# Designing a minibinder against an ArsR family regulator

Oily and charged side chains lie close together on this site, beside a strand whose backbone offers hydrogen bonds. A binder has to cover the oily surface without leaving polar groups stranded away from water. The target is an ArsR family transcriptional regulator from Natrialbaceae, possibly a single domain of it, and the binder has 94 residues. Every structure and binding outcome here is computed, and none is measured.

Target sequence: MPVEFPPSEDDADLERVVTVLDDAACRKILSTLEEPMSANEIAAAAELPLSTTYKKLDLLSEASLVRETAAIRPDRHRTSRYVADFTEIAIDLDEERTLQVSIDRSNSRKTDIWAEIAADFSQ

Starting binder: RKAYVYLDIESVLEKLARNNADFSIRIFPGQNSLFLVVYLKIFDKEIKEALEKLINKFSPDVKEEFEKVFEKAEEQGDEDGFTIVFRLNRDDDE

In silico complex, binder last:
Amino acid sequence: MPVEFPPSEDDADLERVVTVLDDAACRKILSTLEEPMSANEIAAAAELPLSTTYKKLDLLSEASLVRETAAIRPDRHRTSRYVADFTEIAIDLDEERTLQVSIDRSNSRKTDIWAEIAADFSQ
Amino acid sequence: RKAYVYLDIESVLEKLARNNADFSIRIFPGQNSLFLVVYLKIFDKEIKEALEKLINKFSPDVKEEFEKVFEKAEEQGDEDGFTIVFRLNRDDDE
Repeated sequence: MPVEFPPSEDDADLERVVTVLDDAACRKILSTLEEPMSANEIAAAAELPLSTTYKKLDLLSEASLVRETAAIRPDRHRTSRYVADFTEIAIDLDEERTLQVSIDRSNSRKTDIWAEIAADFSQ
Repeated sequence: RKAYVYLDIESVLEKLARNNADFSIRIFPGQNSLFLVVYLKIFDKEIKEALEKLINKFSPDVKEEFEKVFEKAEEQGDEDGFTIVFRLNRDDDE
């Protein structure tokens, strides 16, 4: 058993979060999801096979980083769209030096420094 | 070659925790990228080695700036702490 202690809700999320951040396809999907997208759109933008894309979206959903939105009212059939369900992931050491993860979904964060950093790398 | 990279983030976190470093990590999306920000208060050679793995994998273009941050950390000690930013590239396994 790779995990020797029973995970708390936060500990379970940490393992899932680290696993998907270590996965290149998961990172590519997350970087692509700047707006709601269907699995087909994600697969095209991330240059992944569709079957792989669904598997990675499941992993990202299990890590609570992606959620399925309400389906667009399709003329053919329902088409699920996915969104990134975080504005920031934080990994910190607590006072017992145990890793803690938290997922911030607030859209009111003032991260002007981060916007400047992102702009610098976009050049 | 992609599959083996998964251990690098976990290995970095383990080395940071074992080296008694006060650190925080933030990941946020933006501009078709993911950004990983590391805040460190303690900065030594084991921490440098762990962070070099992240740099080589995700953001090799910041390697020169990382080396400057490391030099400053060695000169200044841990009083003010340091911030290191990685852009997690989508590639590239190519």

Each step makes one or more swaps in the baseline, the best binder so far. Swapped residues always belong to the binder.

## The paired strands and their surroundings

Step 1. Would Ile27→Met + Phe35→Trp + Lys57→Glu tighten or loosen the grip on the target?

Prediction: Neither, likely. On the first strand, Met27 keeps the backbone bond to target Ile89 and the contact with target Leu21, but no longer packs against Ile89. On the second, Trp35 holds target Ala118 but loses Phe121. Loop residue 57 contributes little either way. The pose shifts, and binder Asp22 loses its salt bridge to target Arg97, without evident cost.

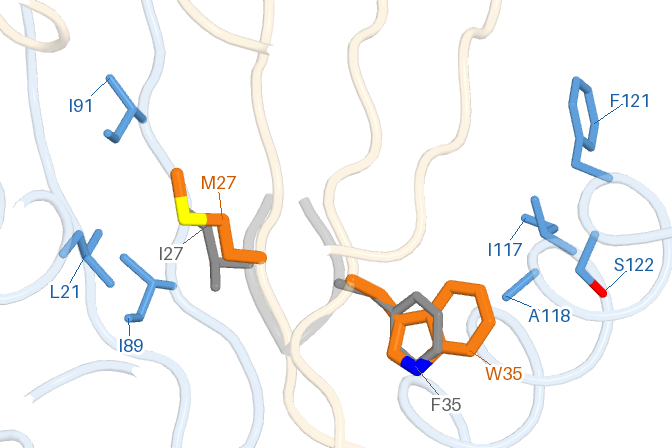
Ile27→Met and Phe35→Trp near target Leu21, Ile89, Ala118 and Phe121, with old side chains gray, new ones orange and target residues blue. These views use one predicted model apiece and draw its polar contacts as dashes; the description keeps to bonds found in a majority of the models.

Step 2. Is the Glu10→Pro variant worse at binding than the baseline?

Prediction: No, they're comparable. Glu10, in the first helix, has no lasting partner. Proline's nonpolar ring reaches target Val18, but that contact brings no clear gain.

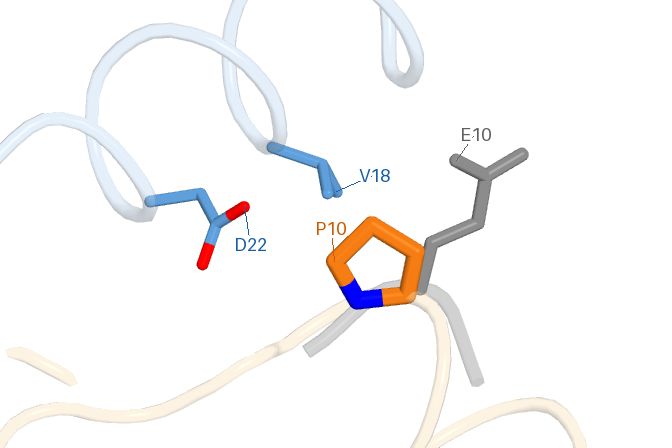
Glu10→Pro beside target Val18 and Asp22.

Step 3. Is Val5→Asn + Asn20→Tyr + Leu34→Glu better, worse or the same for binding?

Prediction: Far worse. No reliable pose emerges. Loop residues Val5 and Asn20 have no regular partners in the baseline, whereas second-strand Leu34 rests against target Arg27 and Leu30. A charge beside that leucine may be costly, though the swaps cannot be separated.

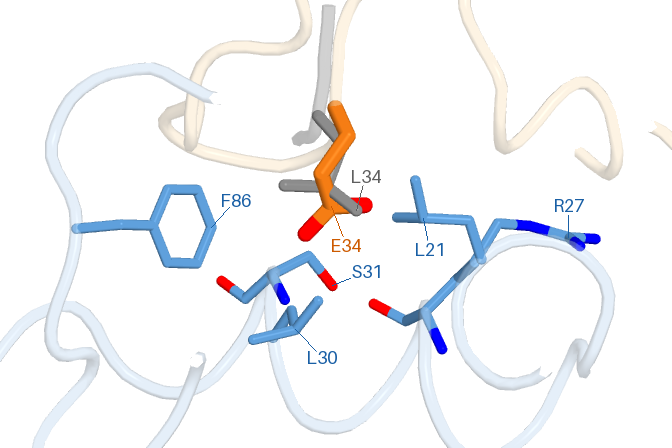
Leu34→Glu near target Arg27 and Leu30.

Step 4. Is it true that Ile9→Arg would leave binding unaffected?

Prediction: Yes, essentially unaffected. This first-helix position goes from no persistent contact to a salt bridge with target Asp120. Exposed charge pairs often add little, since water already satisfies both partners.

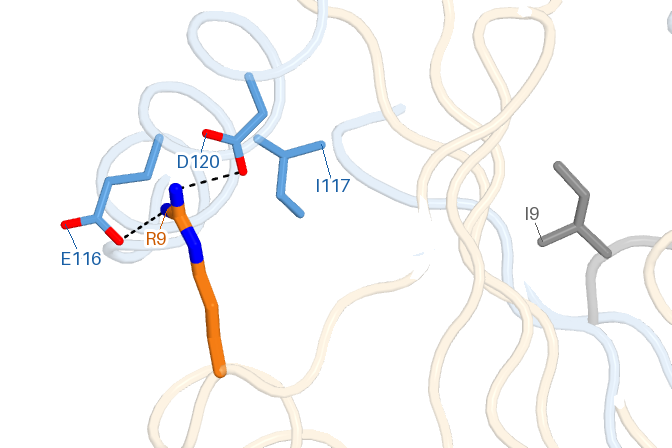
Ile9→Arg near target Glu116 and Asp120, with the old binder overlaid on the new pose.

Step 5. Would Glu10→Val + Pro29→Glu + Phe35→Tyr tighten or loosen the grip?

Prediction: Probably neither. Val10 picks up target Val18, and Glu29 lies against target Phe86 as the first-strand proline does. Tyr35 loses target Ala118 and Phe121. As the pose moves, binder Asn20 gains a backbone bond to target Arg97, while binder Asp22 and Asn32 lose their links to target Arg97 and Glu34. Gains and losses may cancel.

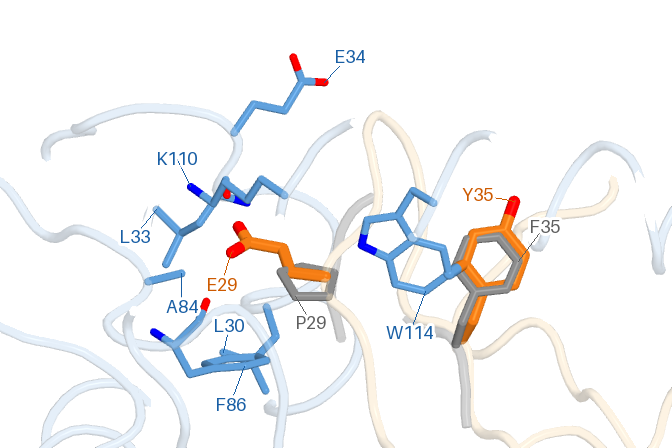
Pro29→Glu and Phe35→Tyr with target Phe86 and Trp114.

Step 6. Does Arg26→Ile + Leu34→Lys + Phe58→Glu bind worse than the baseline?

Prediction: Yes, far worse. The complex cannot be placed with confidence. Isoleucine cannot make first-strand Arg26's salt bridges to target Glu88 and Asp92, and Lys34 would bring positive charge near target Arg27. Loop residue Phe58 has no stable target contact but might support the fold. Any of these could matter.

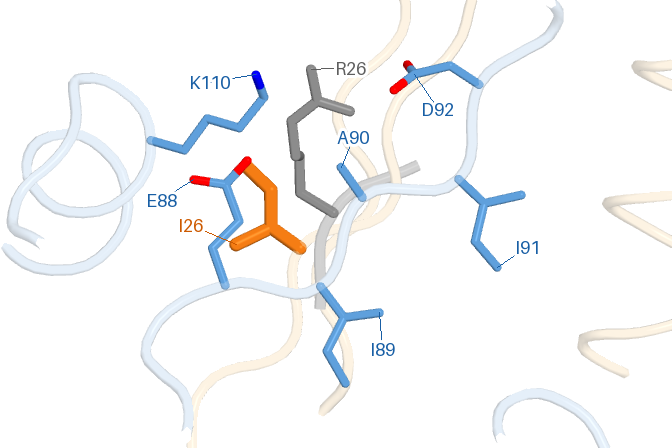
Arg26→Ile opposite target Glu88, Ala90 and Asp92.

Step 7. Is Phe23→Lys better, worse or the same?

Prediction: Far worse. In the baseline, this first-strand ring sits against target Leu93 and Leu99; with lysine, no dependable pose remains. The swap stands alone, so position 23 is responsible, probably because a flexible, charged chain covers leucines poorly.

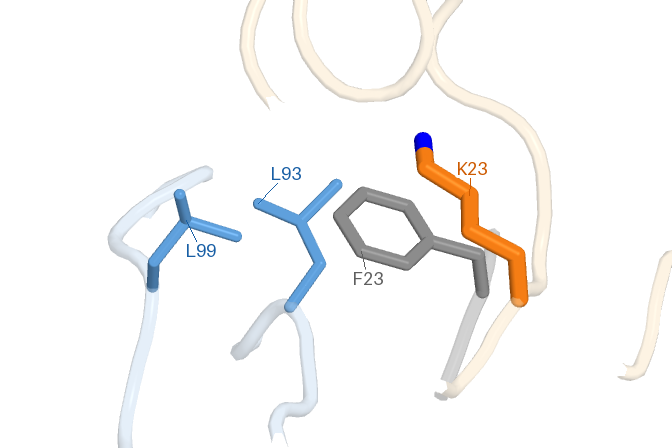
Phe23→Lys beside target Leu93 and Leu99.

Step 8. Would Arg90→Lys leave binding unchanged?

Prediction: Yes, essentially. The loop keeps its charge and goes from no regular contact to grazing target Lys28. Binder Glu10 and Leu13 also meet target Val18 and Ile91, without clear benefit.

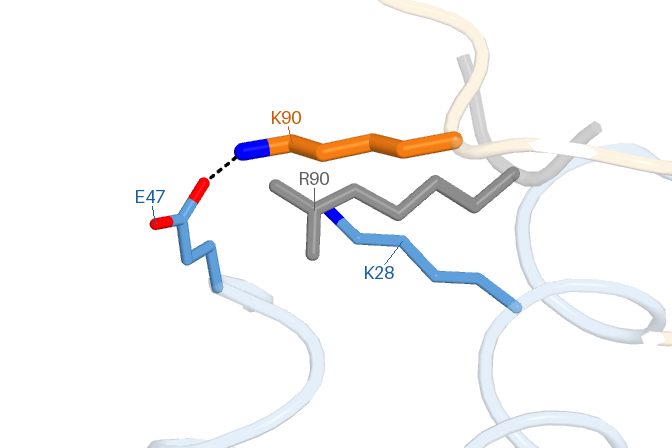
Arg90→Lys near target Lys28 and Glu47.

Step 9. Would Glu10→His + Phe23→Ala + Pro29→Val tighten or loosen the grip?

Prediction: Loosen it. The pose becomes uncertain. Other replacements at 10 and 29 are tolerated, so suspicion falls on Ala23, which is small for covering target Leu93 and Leu99. Losing Pro29's fit against target Phe86 could also contribute.

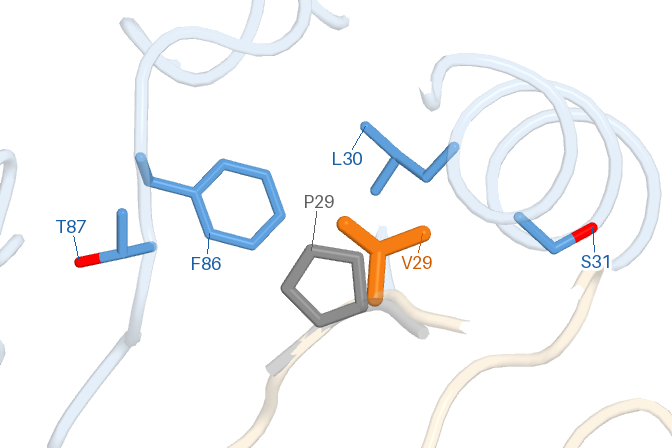
Pro29→Val near target Leu30 and Phe86.

Step 10. Is Ile9→Phe + Arg26→Asp + Leu34→Met worse than the baseline?

Prediction: No, they're comparable. Asp26 gives up the arginine's salt bridges and sits near the like charge of target Glu88, but pairs with target Lys110 and touches Trp114, which may compensate. Met34 preserves leucine's contacts, and Phe9 finds no partner. Binder Asn32 loses its bond to target Glu34. Arginine at 26 is therefore not indispensable.

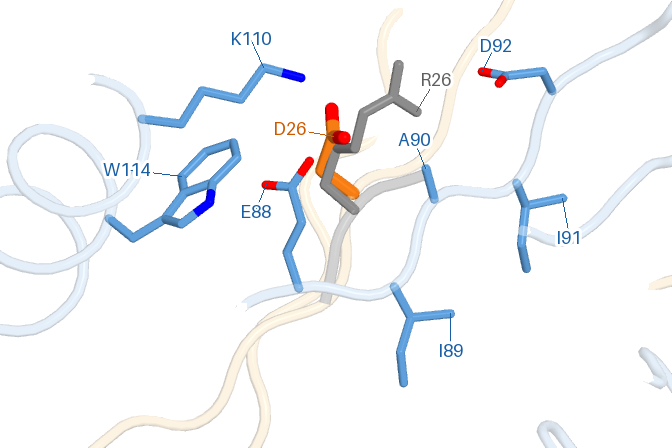
Arg26→Asp among target Glu88, Lys110 and Trp114.

Step 11. Is Ile9→Thr + Phe23→Tyr + Leu34→Met better, worse or the same?

Prediction: Worse. No trustworthy pose is found. Met34 is tolerated in step 10, as are other swaps at 9, making Tyr23 the likeliest cause. Its hydroxyl may fit poorly against target Leu93 and Leu99. The starting design remains the baseline.

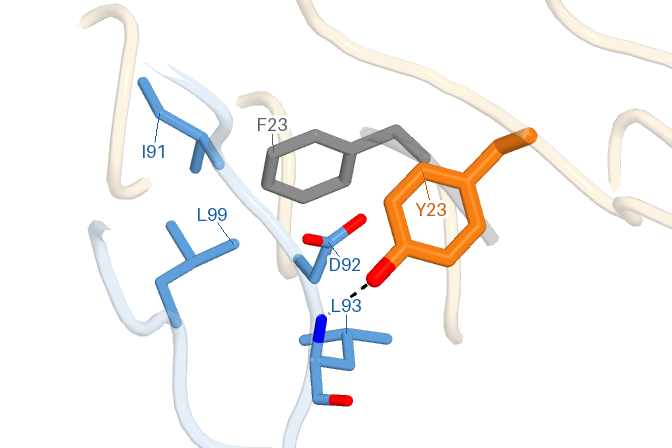
Phe23→Tyr beside target Leu93 and Leu99.

## The first helix and the ends of the first strand

Step 12. Is it true that Glu10→Arg + Asp22→Pro + Gly30→His would leave binding unaffected?

Prediction: No, binding would rise. Previously unpartnered, position 10 now lays its long chain against target Phe5 and Val18 and pairs with Glu15. Loop residue Pro22 trades the salt bridge to target Arg97 for contact with Glu95. At the strand's far end, His30 reaches target Ala115 and Ala118, where glycine only brushes Glu34.

In the shifted pose, binder Leu13 meets target Ile91, and binder Phe23 pairs its backbone with target Leu93. No single swap can take the credit, and all three enter the baseline.

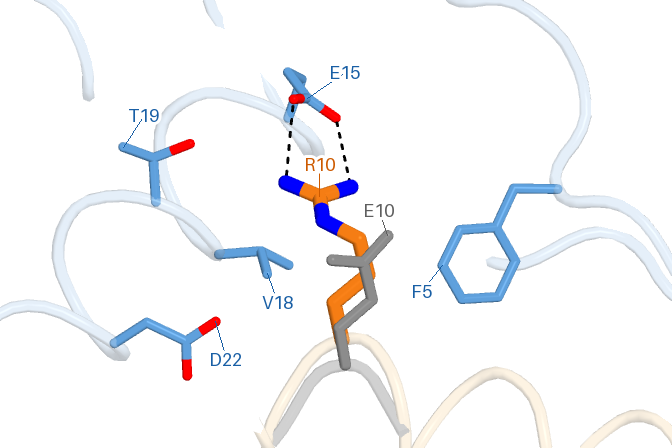
Glu10→Arg with target Phe5, Glu15 and Val18.

Step 13. Would Asp8→Ser tighten or loosen the grip?

Prediction: Tighten it. Asp8, in the loop before the first helix, only skims target Asp22, a like charge. Serine hydrogen-bonds to it, plausibly turning repulsion into attraction. Binder Tyr6 also bonds to that aspartate's backbone and settles against it and target Arg27. Ser8 joins the baseline.

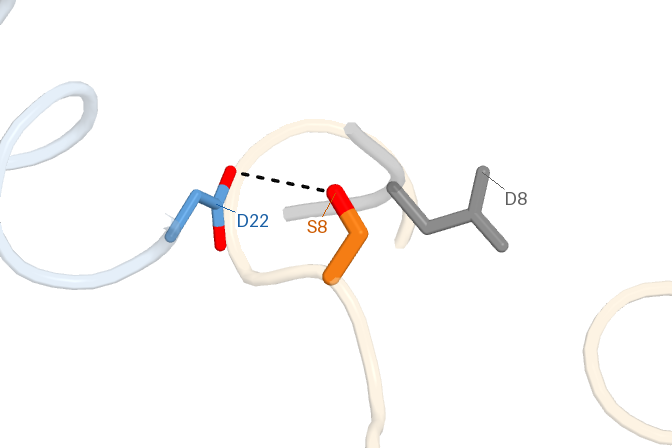
Asp8→Ser beside target Asp22.

Step 14. Is Ala21→Leu + Arg26→Lys + Ile27→Val worse than the baseline?

Prediction: Yes, far worse. Lys26 keeps the salt bridge to target Glu88 but loses Asp92 and Trp114. Val27 retains its contacts with target Leu21 and Ile89, and loop residue 21 remains marginal. Binder Tyr6, Ala17 and Ile25 lose contacts with target Asp22, Arg97 and Ile91 respectively, although binder Leu88 gains target Arg27. Shorter side chains may loosen the strand's fit, but no swap is isolated.

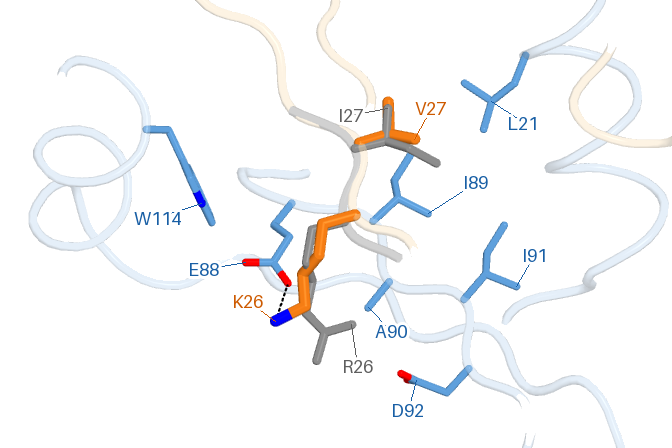
Ile27→Val and Arg26→Lys with target Leu21, Glu88, Ile89 and Asp92.

Step 15. Is Leu13→Ile + Asp91→Ala + Asp92→Pro better, worse or the same?

Prediction: Better. In the first helix, Ile13 keeps target Ile91 and adds Leu99, extending the oily contact. Tail positions 91 and 92 make no lasting contact before or after, though removing their charges may help against an acidic target. Binder Leu7's backbone and Leu88 engage target Arg27, while binder Tyr6 releases target Asp22. The gain belongs to the group, which is carried forward.

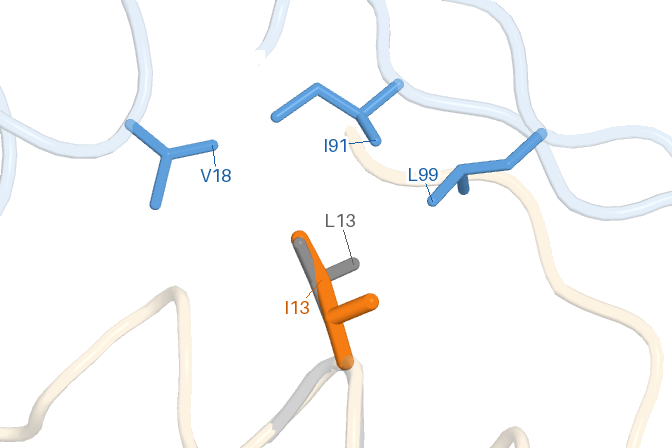
Leu13→Ile with target Val18, Ile91 and Leu99.

## The tail and outlying positions

Step 16. Would Phe58→Leu + Gln76→Arg + Asn89→Ala leave binding unaffected?

Prediction: No, binding would drop. Loop residue 58 and third-helix residue 76 stay clear of the target, and tail residue 89 still touches target Arg27. Binder Leu7 loses its bond to that arginine, and binder Pro22 leaves target Asp94. New contacts from binder Ala91 to target Ser31 and Thr32, and from binder Arg26 to target Glu88, apparently fail to compensate. The baseline stands.

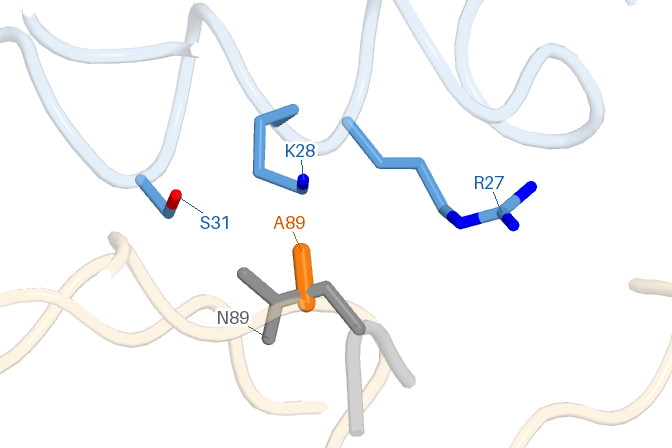
Asn89→Ala near target Arg27, Lys28 and Ser31.

Step 17. Would Asn20→Gly + Tyr39→Glu + Asn89→Ala tighten or loosen the grip?

Prediction: Loosen it greatly. Gly20 forfeits asparagine's hydrogen bond to target Arg97, and binder Ala17's backbone bond there goes too. Second-strand Glu39 loses tyrosine's faint contact with target Trp114 and Ile117. Ala89 still touches target Arg27, but binder Leu7 again loses its bond, and binder Phe23 leaves target Ile91. Binder Arg26 and Ala91 add packing against target Glu88 and Ser31. Ala89 is common to steps 16 and 17, but is never tested alone.

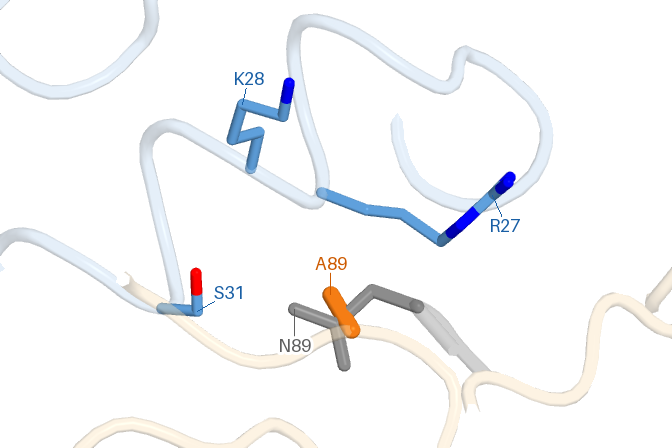
Asn89→Ala with target Arg27 and Ser31.

## What this target wants

The best design comes from step 15 and carries Asp8→Ser + Glu10→Arg + Leu13→Ile + Asp22→Pro + Gly30→His + Asp91→Ala + Asp92→Pro. It is predicted to bind far better than the start, with a confidently modelled interface.

Final binder: RKAYVYLSIRSVIEKLARNNAPFSIRIFPHQNSLFLVVYLKIFDKEIKEALEKLINKFSPDVKEEFEKVFEKAEEQGDEDGFTIVFRLNRAPDE

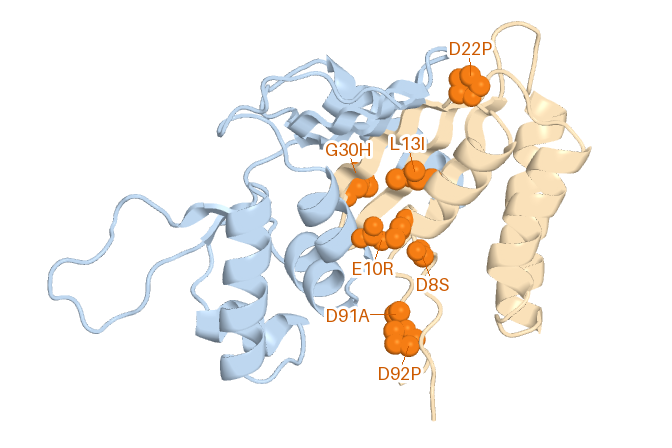
The final complex, with the target pale blue, the binder pale orange and side chains that differ from the start as orange spheres.

The predictions favor a binder strand whose positions 23, 25 and 27 pair backbones with target Leu93, Ile91 and Ile89. Around it they favor nonpolar side chains, above all Phe23 against target Leu93 and Leu99, along with binder Ile13, Ile25 and Ile27. Binder Phe28, Phe35 and Val85 cover the target helix bearing Trp114 and Phe121, though position 35 tolerates other aromatic rings.

Among polar contacts, the clearest predicted gain is a small, neutral hydrogen-bond donor at binder position 8, facing target Asp22. The best model also pairs binder Arg10 with target Glu15, binder Arg26 with target Glu88 and Asp92, and binder Asn20 with target Arg97.

The predictions argue against replacing binder Phe23 and, less firmly, against a charge at 34, shortening both 26 and 27, or alanine at 89. An extra contact at the rim is not, by itself, enough to expect tighter binding.